The binder covered a patch of bacterial 2,4-dihydroxyhept-2-ene-1,7-dioic acid aldolase where helical faces met strands and a proline-containing loop. This surface mixed aromatic and aliphatic side chains with charged ones. The binder was a 120-residue nanobody, numbered sequentially rather than by an antibody scheme. All structures and outcomes were computed, and none came from an assay.

Target sequence: MADLRGARPMQTEATVATQHGALYIKKLCRHFGHKVPVQRADNKARIEFPFGDCRIVVDDNHVHFTMTVAAPDDLSRAEQVVADHFVRMATHDQPQVVWNRSRS

Starting binder: QVKLQQSGGGLVQPGGSLRLSCAASESILRGYVVGWYRQAPGNQRELVATIGTNGRAVYADSVKGRFTISRDNAKNTVYLQMNNLEPGDTAVYYCNLDNFGSNGPDIDYWGQGTQVTVSS

Backbone model:
């Protein structure tokens, strides 16, 4: 049976271990809020980049990122932009961001 | 070193249309998200529209359905088509190139601004 070529991933996520997630997400949201729409309430945030939608959930020990991009070619850029800025904000520890791509 | 040359703008009546242009002096659009911002007197600069390197556009709620952003990487030019203009659209409009810190430090460039005035 002839099947479609595999669909390219359009979603990626990361769970980052840190006890400082609320502070880091506050900084991240402040940085981008002057350039793109940002919503932040309670332990959740959303950043609407031109290349994709970034949703964030924070708990006591983790930050959970979920991003959906408009085109598969934007995934690498979206991952790089978010991770690089998050690591810059993470002044109390040196958390690693590991992305796991999936089909939306 | 990079210069953004803005053109277009002017005075129009409500319901009218204008097309703003922003040309970069170098072939750099490929690596940048392009944006249009506006600032009315006494207000902070606000986002109007952005268009990513893949052509995906994002609009402020106040302009959705009336404004269209586009980019032409071969001509190093970005456009903002503004239709059904309202007095609340009166502002200085700025074009912007922004790499969002991709592959290094945050780098952005701004045009000098173009006045748009909507009045009867």
């Amino acid at each position: 049976m002839a099947d479609l070529r595999g669909a390219r991933p359009m979603q990626t996520e990361a769970t980052v271990a840190t006890q400082h997630g609320a502070l880091y997400i506050k900084k991240l949201c402040r940085h981008f809020g002057h350039k793109v729409p940002v919503q932040r309430a309670d332990n959740k945030a959303r950043i609407e980049f031109p290349f994709g939608d970034c949703r964030i959930v924070v708990d006591d020990n983790h930050v959970h990122f979920t991003m959906t991009v408009a085109a598969p070619d934007d995934l690498s850029r979206a991952e790089q932009v978010v991770a690089d800025h998050f690591v810059r904000m993470a002044t109390h520890d040196q958390p690693q961001v590991v992305w796991n791509r999936s089909r939306s | 070193q990079v210069k953004l040359q803005q053109s277009g703008g002017g005075l129009v009546q409500p319901g009218g249309s204008l097309r703003l242009s922003c040309a970069a002096s170098e072939s750099i659009l490929r690596g940048y998200v392009v944006g249009w911002y506006r600032q009315a007197p006494g207000n902070q600069r606000e986002l109007v529209a952005t268009i990513g390197t893949n052509g995906r556009a994002v609009y402020a709620d106040s302009v959705k359905g009336r404004f269209t952003i586009s980019r032409d990487n071969a001509k190093n030019t970005v456009y903002l088509q503004m239709n059904n203009l309202e007095p609340g659209d009166t502002a200085v409009y700025y074009c912007n190139l922004d790499n969002f810190g991709s592959n290094g430090p945050d780098i952005d460039y701004w045009g000098q601004g173009t006045q748009v005035t909507v009045s009867s």

At the start, the binder's CDR3 placed Phe100 among the target's Phe32, Lys35, Val36, Phe49, Pro50 and Val81. Binder Asp98 and Asp108 formed salt bridges with target Lys35, and Asp106 with target Arg88, while CDR2 reached target Pro50, Ala70 and Asp74. Each variant was built on and compared with the best design so far, called the template.

## Phe100Leu

Phe100Leu, in CDR3, was worth a look because it was predicted to impair binding. The phenylalanine had filled a largely hydrophobic site around target Phe32, Phe49 and Val81, and with leucine no reliable complex emerged. A smaller, nonaromatic side chain probably could not span that site.

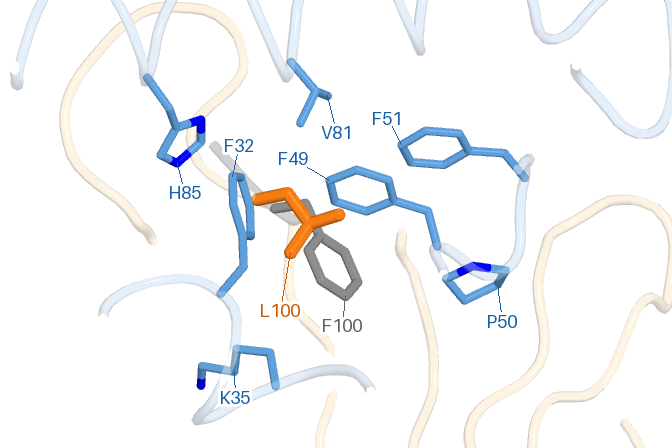
Phe100Leu near target Phe32, Lys35, Phe49, Pro50 and Val81, with the old side chain gray, the new one orange and target residues blue. Dashes in these pictures mark polar contacts in a single prediction; the text counts only contacts that most of the models share.

## Gly31Ser

Predicted affinity following Gly31Ser, in CDR1, turned out essentially unchanged. Glycine and serine both only grazed target Arg77, so the added hydroxyl apparently found no partner.

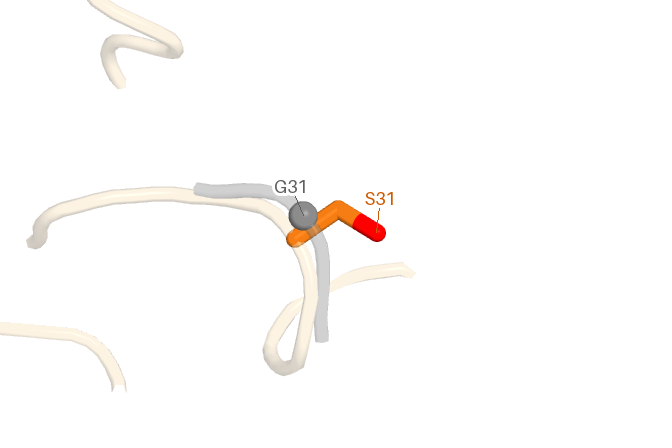
Gly31Ser, with no target residue close enough to draw.

## Pro105Gln

With Pro105Gln, in CDR3, predicted affinity stayed about where it was. Proline had brushed target Arg88, and glutamine made no consistent contact. The loop seemed not to need proline's rigid ring here.

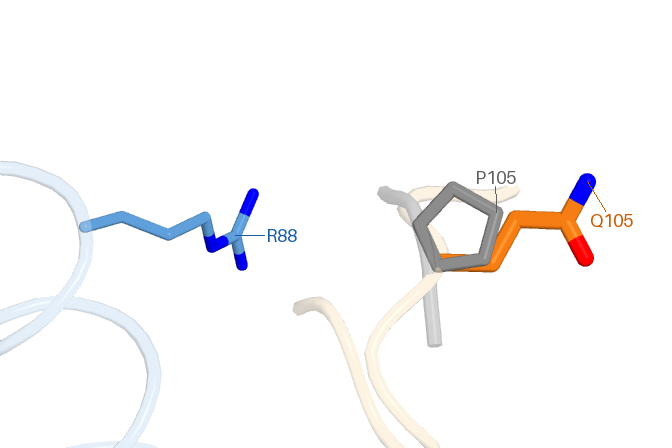
Pro105Gln beside target Arg88.

## Asn103Ser

Asn103Ser, in CDR3, did not appreciably move predicted binding. Asparagine had hydrogen-bonded to target Gln80, which the shorter serine hardly reached. That bond appeared dispensable, perhaps because water could satisfy both amides equally well.

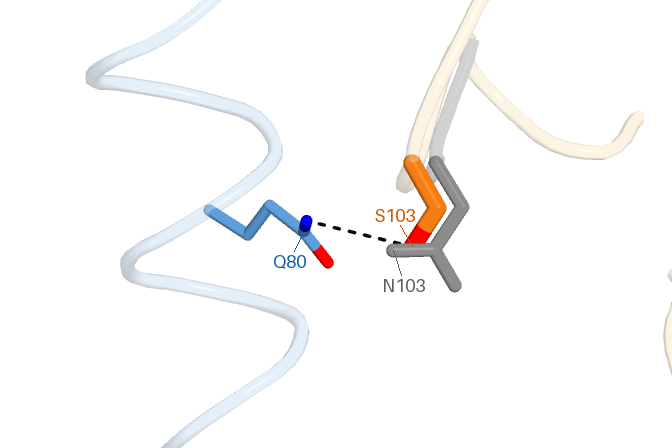
Asn103Ser beside target Gln80.

## Asn54Ser

Computed affinity following Asn54Ser, in CDR2, turned out much higher, and this variant became the template. Asparagine's hydrogen bond to target Asp74 gave way to light contact with Ala70, Ala71 and Asp74, while binder Val33 gained packing against target Phe51.

Binder Val58 also met target Pro37, and Phe100 left target Pro50, but both shifts had appeared in the neutral variants too. The smaller side chain may have let CDR2 settle more comfortably, although the contacts did not explain the size of the gain.

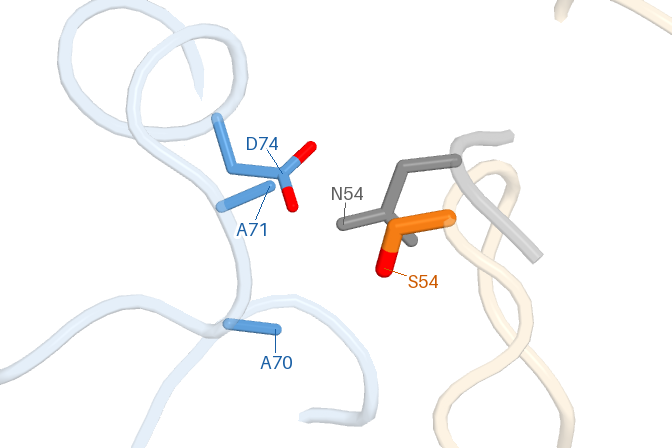
Asn54Ser near target Ala70, Ala71 and Asp74.

## Gly104Asp

With Gly104Asp, in CDR3, predicted affinity fell. Glycine had lain lightly against target Gln80 and Arg88. Aspartate only skimmed Arg88 despite its opposite charge, and binder Asp106 lost its salt bridge to that arginine. The loop may have needed glycine's backbone freedom.

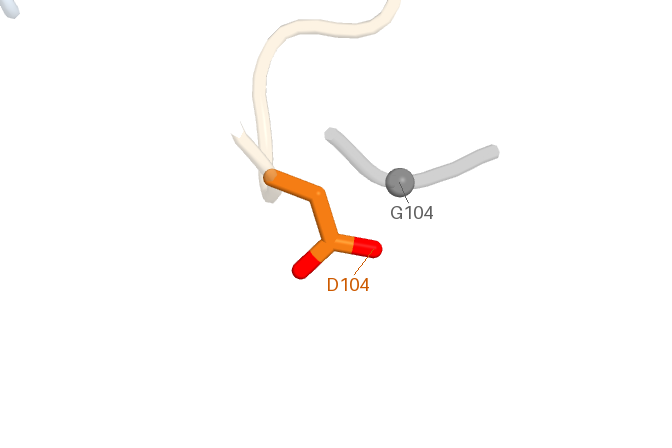
Gly104Asp, with the old binder laid onto the new pose and no target residue close enough to draw.

## Val33Phe

Val33Phe, in CDR1, merited attention because it improved predicted binding, and it was carried forward. Valine had packed against target Pro50 and Phe51, and the longer aromatic side chain kept both while reaching Arg77. Hydrogen bonds appeared from the binder's Gly31 backbone to target Arg77 and from Thr53 to target Asp74, though Phe100 lost contact with target Phe32. The ring plausibly filled space that valine had left open.

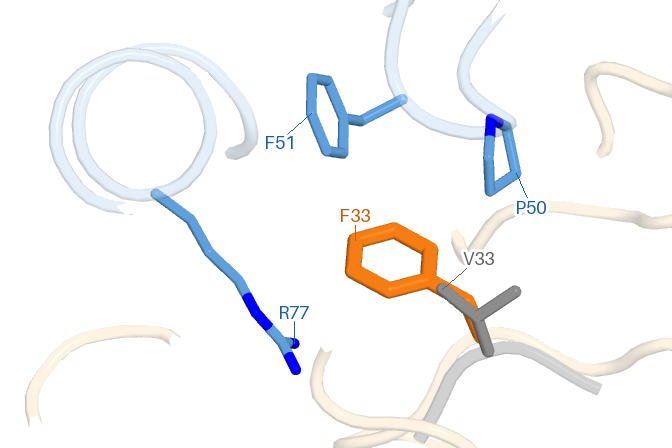
Val33Phe near target Pro50, Phe51 and Arg77.

## Phe33Trp and Tyr59His

Predicted affinity following Phe33Trp in CDR1 and Tyr59His in CDR2 turned out much lower. Tryptophan kept phenylalanine's partners, while histidine lost tyrosine's faint contact with target Pro37. Despite new contacts elsewhere, binder Phe100 came away from target Phe49 and Phe51, and Asn99 lost its backbone bond to target Arg77. The bulkier indole may have displaced CDR3, but the two substitutions could not be separated.

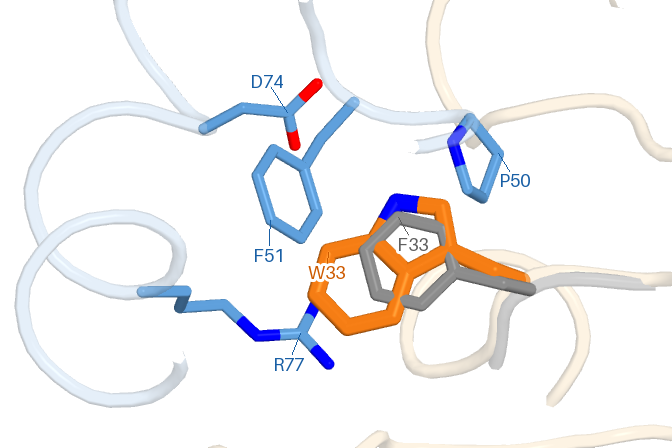
Phe33Trp near target Pro50, Phe51, Asp74 and Arg77.

## Gly52Phe

With Gly52Phe, in CDR2, modelled affinity fell sharply. The binder's glycine had sat just against target Pro50, and the variant could not be placed with confidence. There was probably no room for a ring so close to the target's loop.

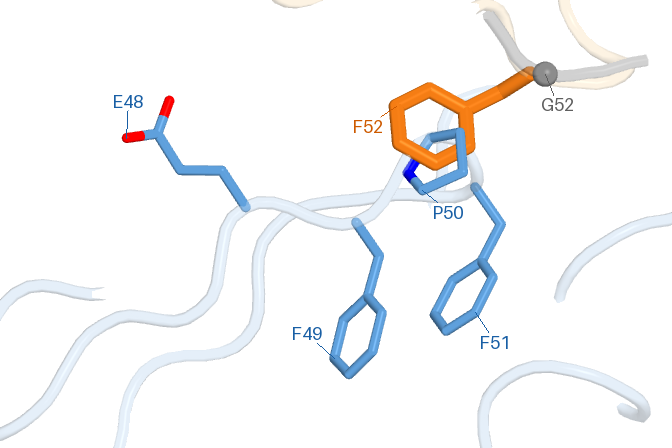
Gly52Phe, with the variant laid onto the earlier design's pose, near target Glu48, Phe49, Pro50 and Phe51.

## Ser54Asn and Tyr59Phe

Ser54Asn with Tyr59Phe, both in CDR2, greatly impaired predicted binding. Asparagine regained its bond to target Asp74, but binder Thr53 lost its own, and Asn99 lost its backbone bond to target Arg77. Phenylalanine grazed target Pro37 as tyrosine had. The earlier Asn54Ser result made asparagine the likelier cause, although the lost hydroxyl was not tested alone.

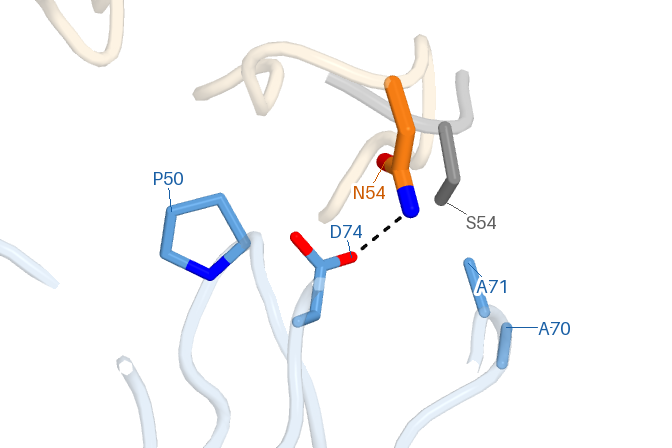
Ser54Asn near target Pro50, Ala70, Ala71 and Asp74.

## Gly101Asp

Computed affinity following Gly101Asp, in CDR3, turned out lower. Glycine had lain near target Asp84 and His85, whereas aspartate brushed His85 and Arg88. Binder Asp106 gained a salt bridge to target Lys35, but Phe100 lost target Phe49 and Phe51, and Ser102 its bond to target Arg77. A side chain here probably disturbed how the neighbouring phenylalanine was seated.

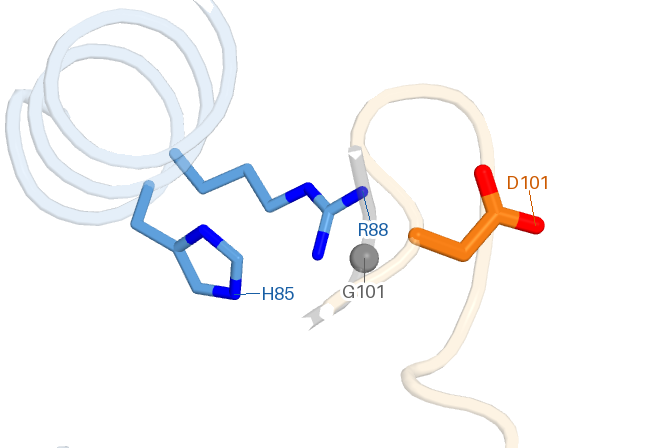
Gly101Asp near target His85 and Arg88.

## Gly52His and Gly101Asn

With Gly52His in CDR2 and Gly101Asn in CDR3, predicted affinity dropped steeply. The glycines had lightly touched target Pro50 and target Asp84 and His85, respectively, and no dependable pose remained. Each position had already resisted a larger residue, so either substitution could have been responsible.

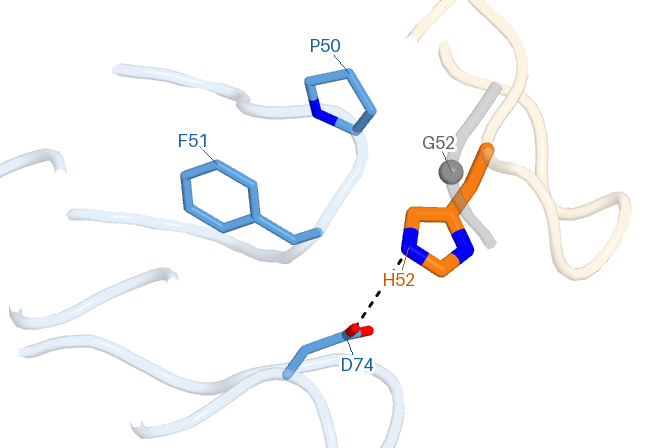
Gly52His near target Pro50, Phe51 and Asp74.

## Ile51Leu and Asn103Gly

Ile51Leu in CDR2 with Asn103Gly in CDR3 was worth noting because it improved predicted binding, and both entered the template. Leucine, like isoleucine, made only marginal contact with target Pro50. Asparagine had by now only skimmed target Gln80, whereas glycine bonded to it through the backbone. Binder Ser54 gained a bond to target Asp74 and Arg56 packed against target Pro50, while Phe100 lost target Phe51. Both loops may have fitted more closely, and neither substitution could be credited alone.

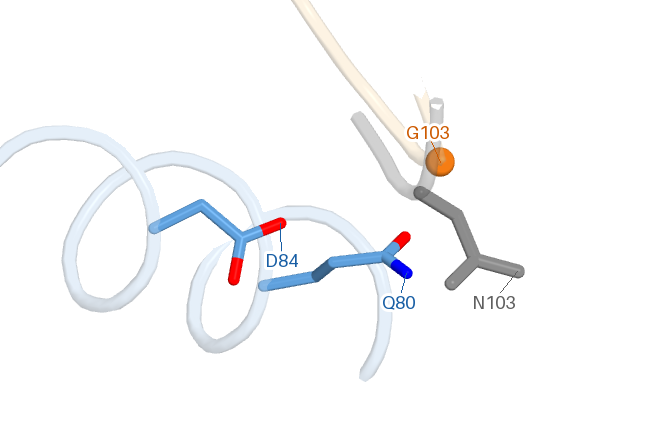
Asn103Gly near target Gln80 and Asp84.

## Gly52Asn

Predicted affinity following Gly52Asn, in CDR2, turned out far lower. Where glycine had hardly touched the target, asparagine packed against Pro50 and hydrogen-bonded to Asp74. However, binder Ser54 lost its bond to Asp74, and Arg56 lost its packing against target Pro50 and Gly52. As with the rings tried here, a side chain seemed to crowd CDR2.

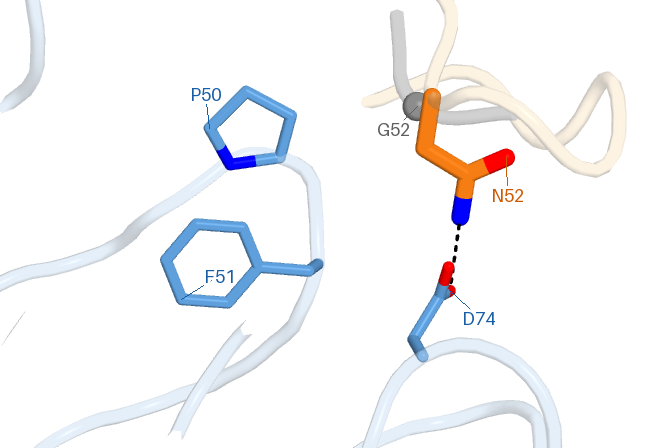
Gly52Asn near target Pro50, Phe51 and Asp74.

## Gly31Ser on the newer template

With Gly31Ser, computed affinity stayed roughly level. This CDR1 position now bonded to target Arg77 through its backbone, which serine could supply as readily as glycine.

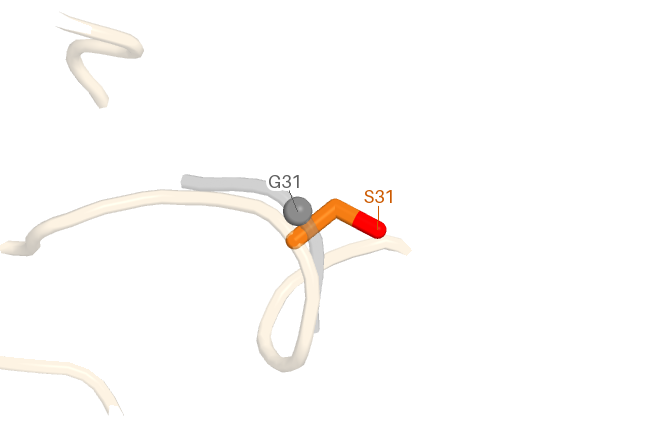
Gly31Ser on the newer template, with no target residue near enough to show.

## Asp106Tyr

Asp106Tyr, in CDR3, was notable because it hardly moved predicted binding. Aspartate's hydrogen bond to target His85 and salt bridge to Arg88 vanished, and tyrosine found no stable partner. Binder Asn96 and Trp110 picked up target Lys35, while Phe100 lost target Phe49. Either the new contacts compensated or the salt bridge had contributed little.

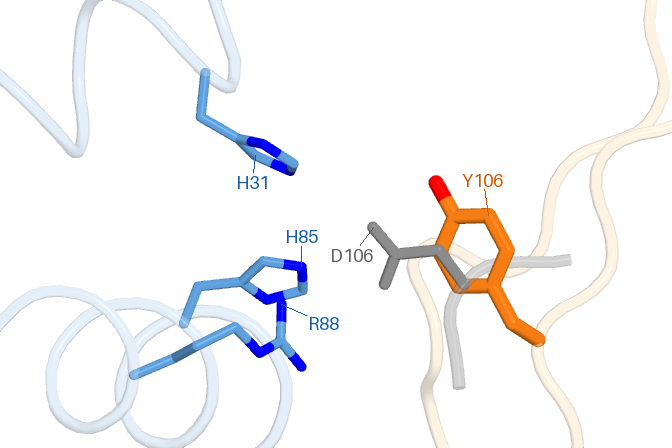
Asp106Tyr near target His31, His85 and Arg88.

## Ser102Thr

Modelled affinity following Ser102Thr, in CDR3, turned out about the same. Threonine kept serine's hydrogen bond and packing with target Arg77 but dropped the bond to Gln80. Arginine therefore looked like the more useful partner for this hydroxyl.

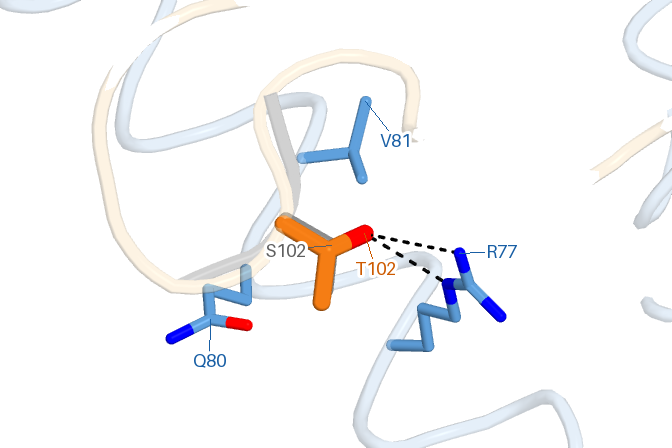
Ser102Thr near target Arg77, Gln80 and Val81.

## Gly31Gln and Phe33Trp

With Gly31Gln and Phe33Trp, both in CDR1, predicted affinity fell. Glutamine kept the backbone bond to target Arg77, and tryptophan still packed against Pro50, Phe51 and Arg77. Binder Ser54 traded its bond to target Asp74 for contact with Ala70, and Ser102 stopped packing against Arg77. Tryptophan had now appeared in two unfavorable pairs, suggesting excess bulk, though it was never isolated.

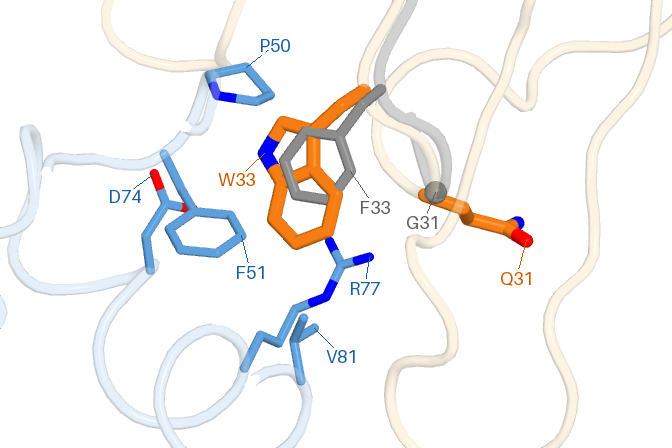
Gly31Gln and Phe33Trp near target Pro50, Phe51, Asp74, Arg77 and Val81.

## Arg56His and Asp106Glu

Arg56His in CDR2 with Asp106Glu in CDR3 left predicted binding largely unmoved. Histidine kept arginine's packing against target Pro50 and Ala70 but lost target Gly52 and the bond to the Phe49 backbone. Glutamate bonded to target His31 and packed against His85, without aspartate's salt bridge to Arg88. Both positions seemed tolerant, unless their effects cancelled.

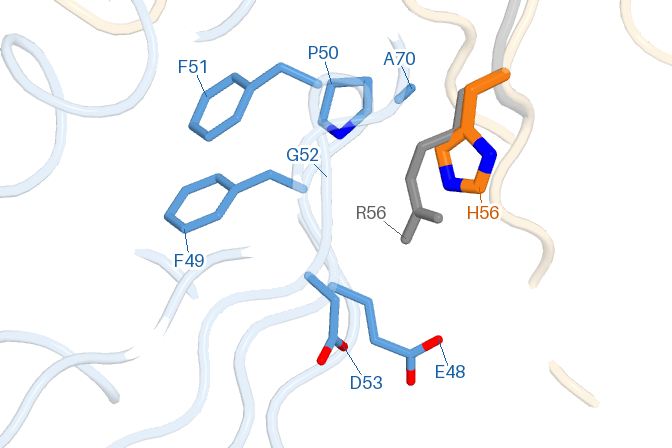
Arg56His near target Phe49, Pro50, Gly52 and Ala70.

## What the predictions favored

The best design carried Val33Phe, Ile51Leu, Asn54Ser and Asn103Gly. Its interface was confidently modelled, and it was predicted to bind far better than the starting nanobody.

Final binder: QVKLQQSGGGLVQPGGSLRLSCAASESILRGYFVGWYRQAPGNQRELVATLGTSGRAVYADSVKGRFTISRDNAKNTVYLQMNNLEPGDTAVYYCNLDNFGSGGPDIDYWGQGTQVTVSS

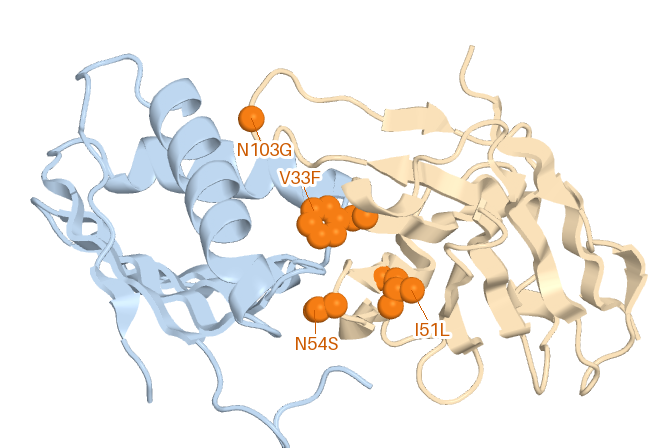
The final complex, with the target pale blue, the binder pale orange and side chains that differ from the start as orange spheres.

The predictions favored aromatic packing around the target's Phe49–Phe51 segment: binder Phe100 in the hydrophobic site extending to target Phe32 and Val81, and binder Phe33 across target Pro50, Phe51 and Arg77. Near target Asp74 they favored small hydroxyl side chains, with serine at binder position 54 beside Thr53. Backbone bonds from binder Gly31 and Asn99 held target Arg77, and Gly103 held target Gln80. Binder Asp98 kept its salt bridge to target Lys35 but was never varied.

Binder positions 56, 102, 105 and 106 accepted the changes tried, as position 31 accepted serine. The predictions argued for keeping glycine at binder positions 52, 101 and 104, and for avoiding leucine at 100, asparagine at 54 and, less certainly, tryptophan at 33. A new hydrogen bond was no help when it came at the expense of the surrounding fit.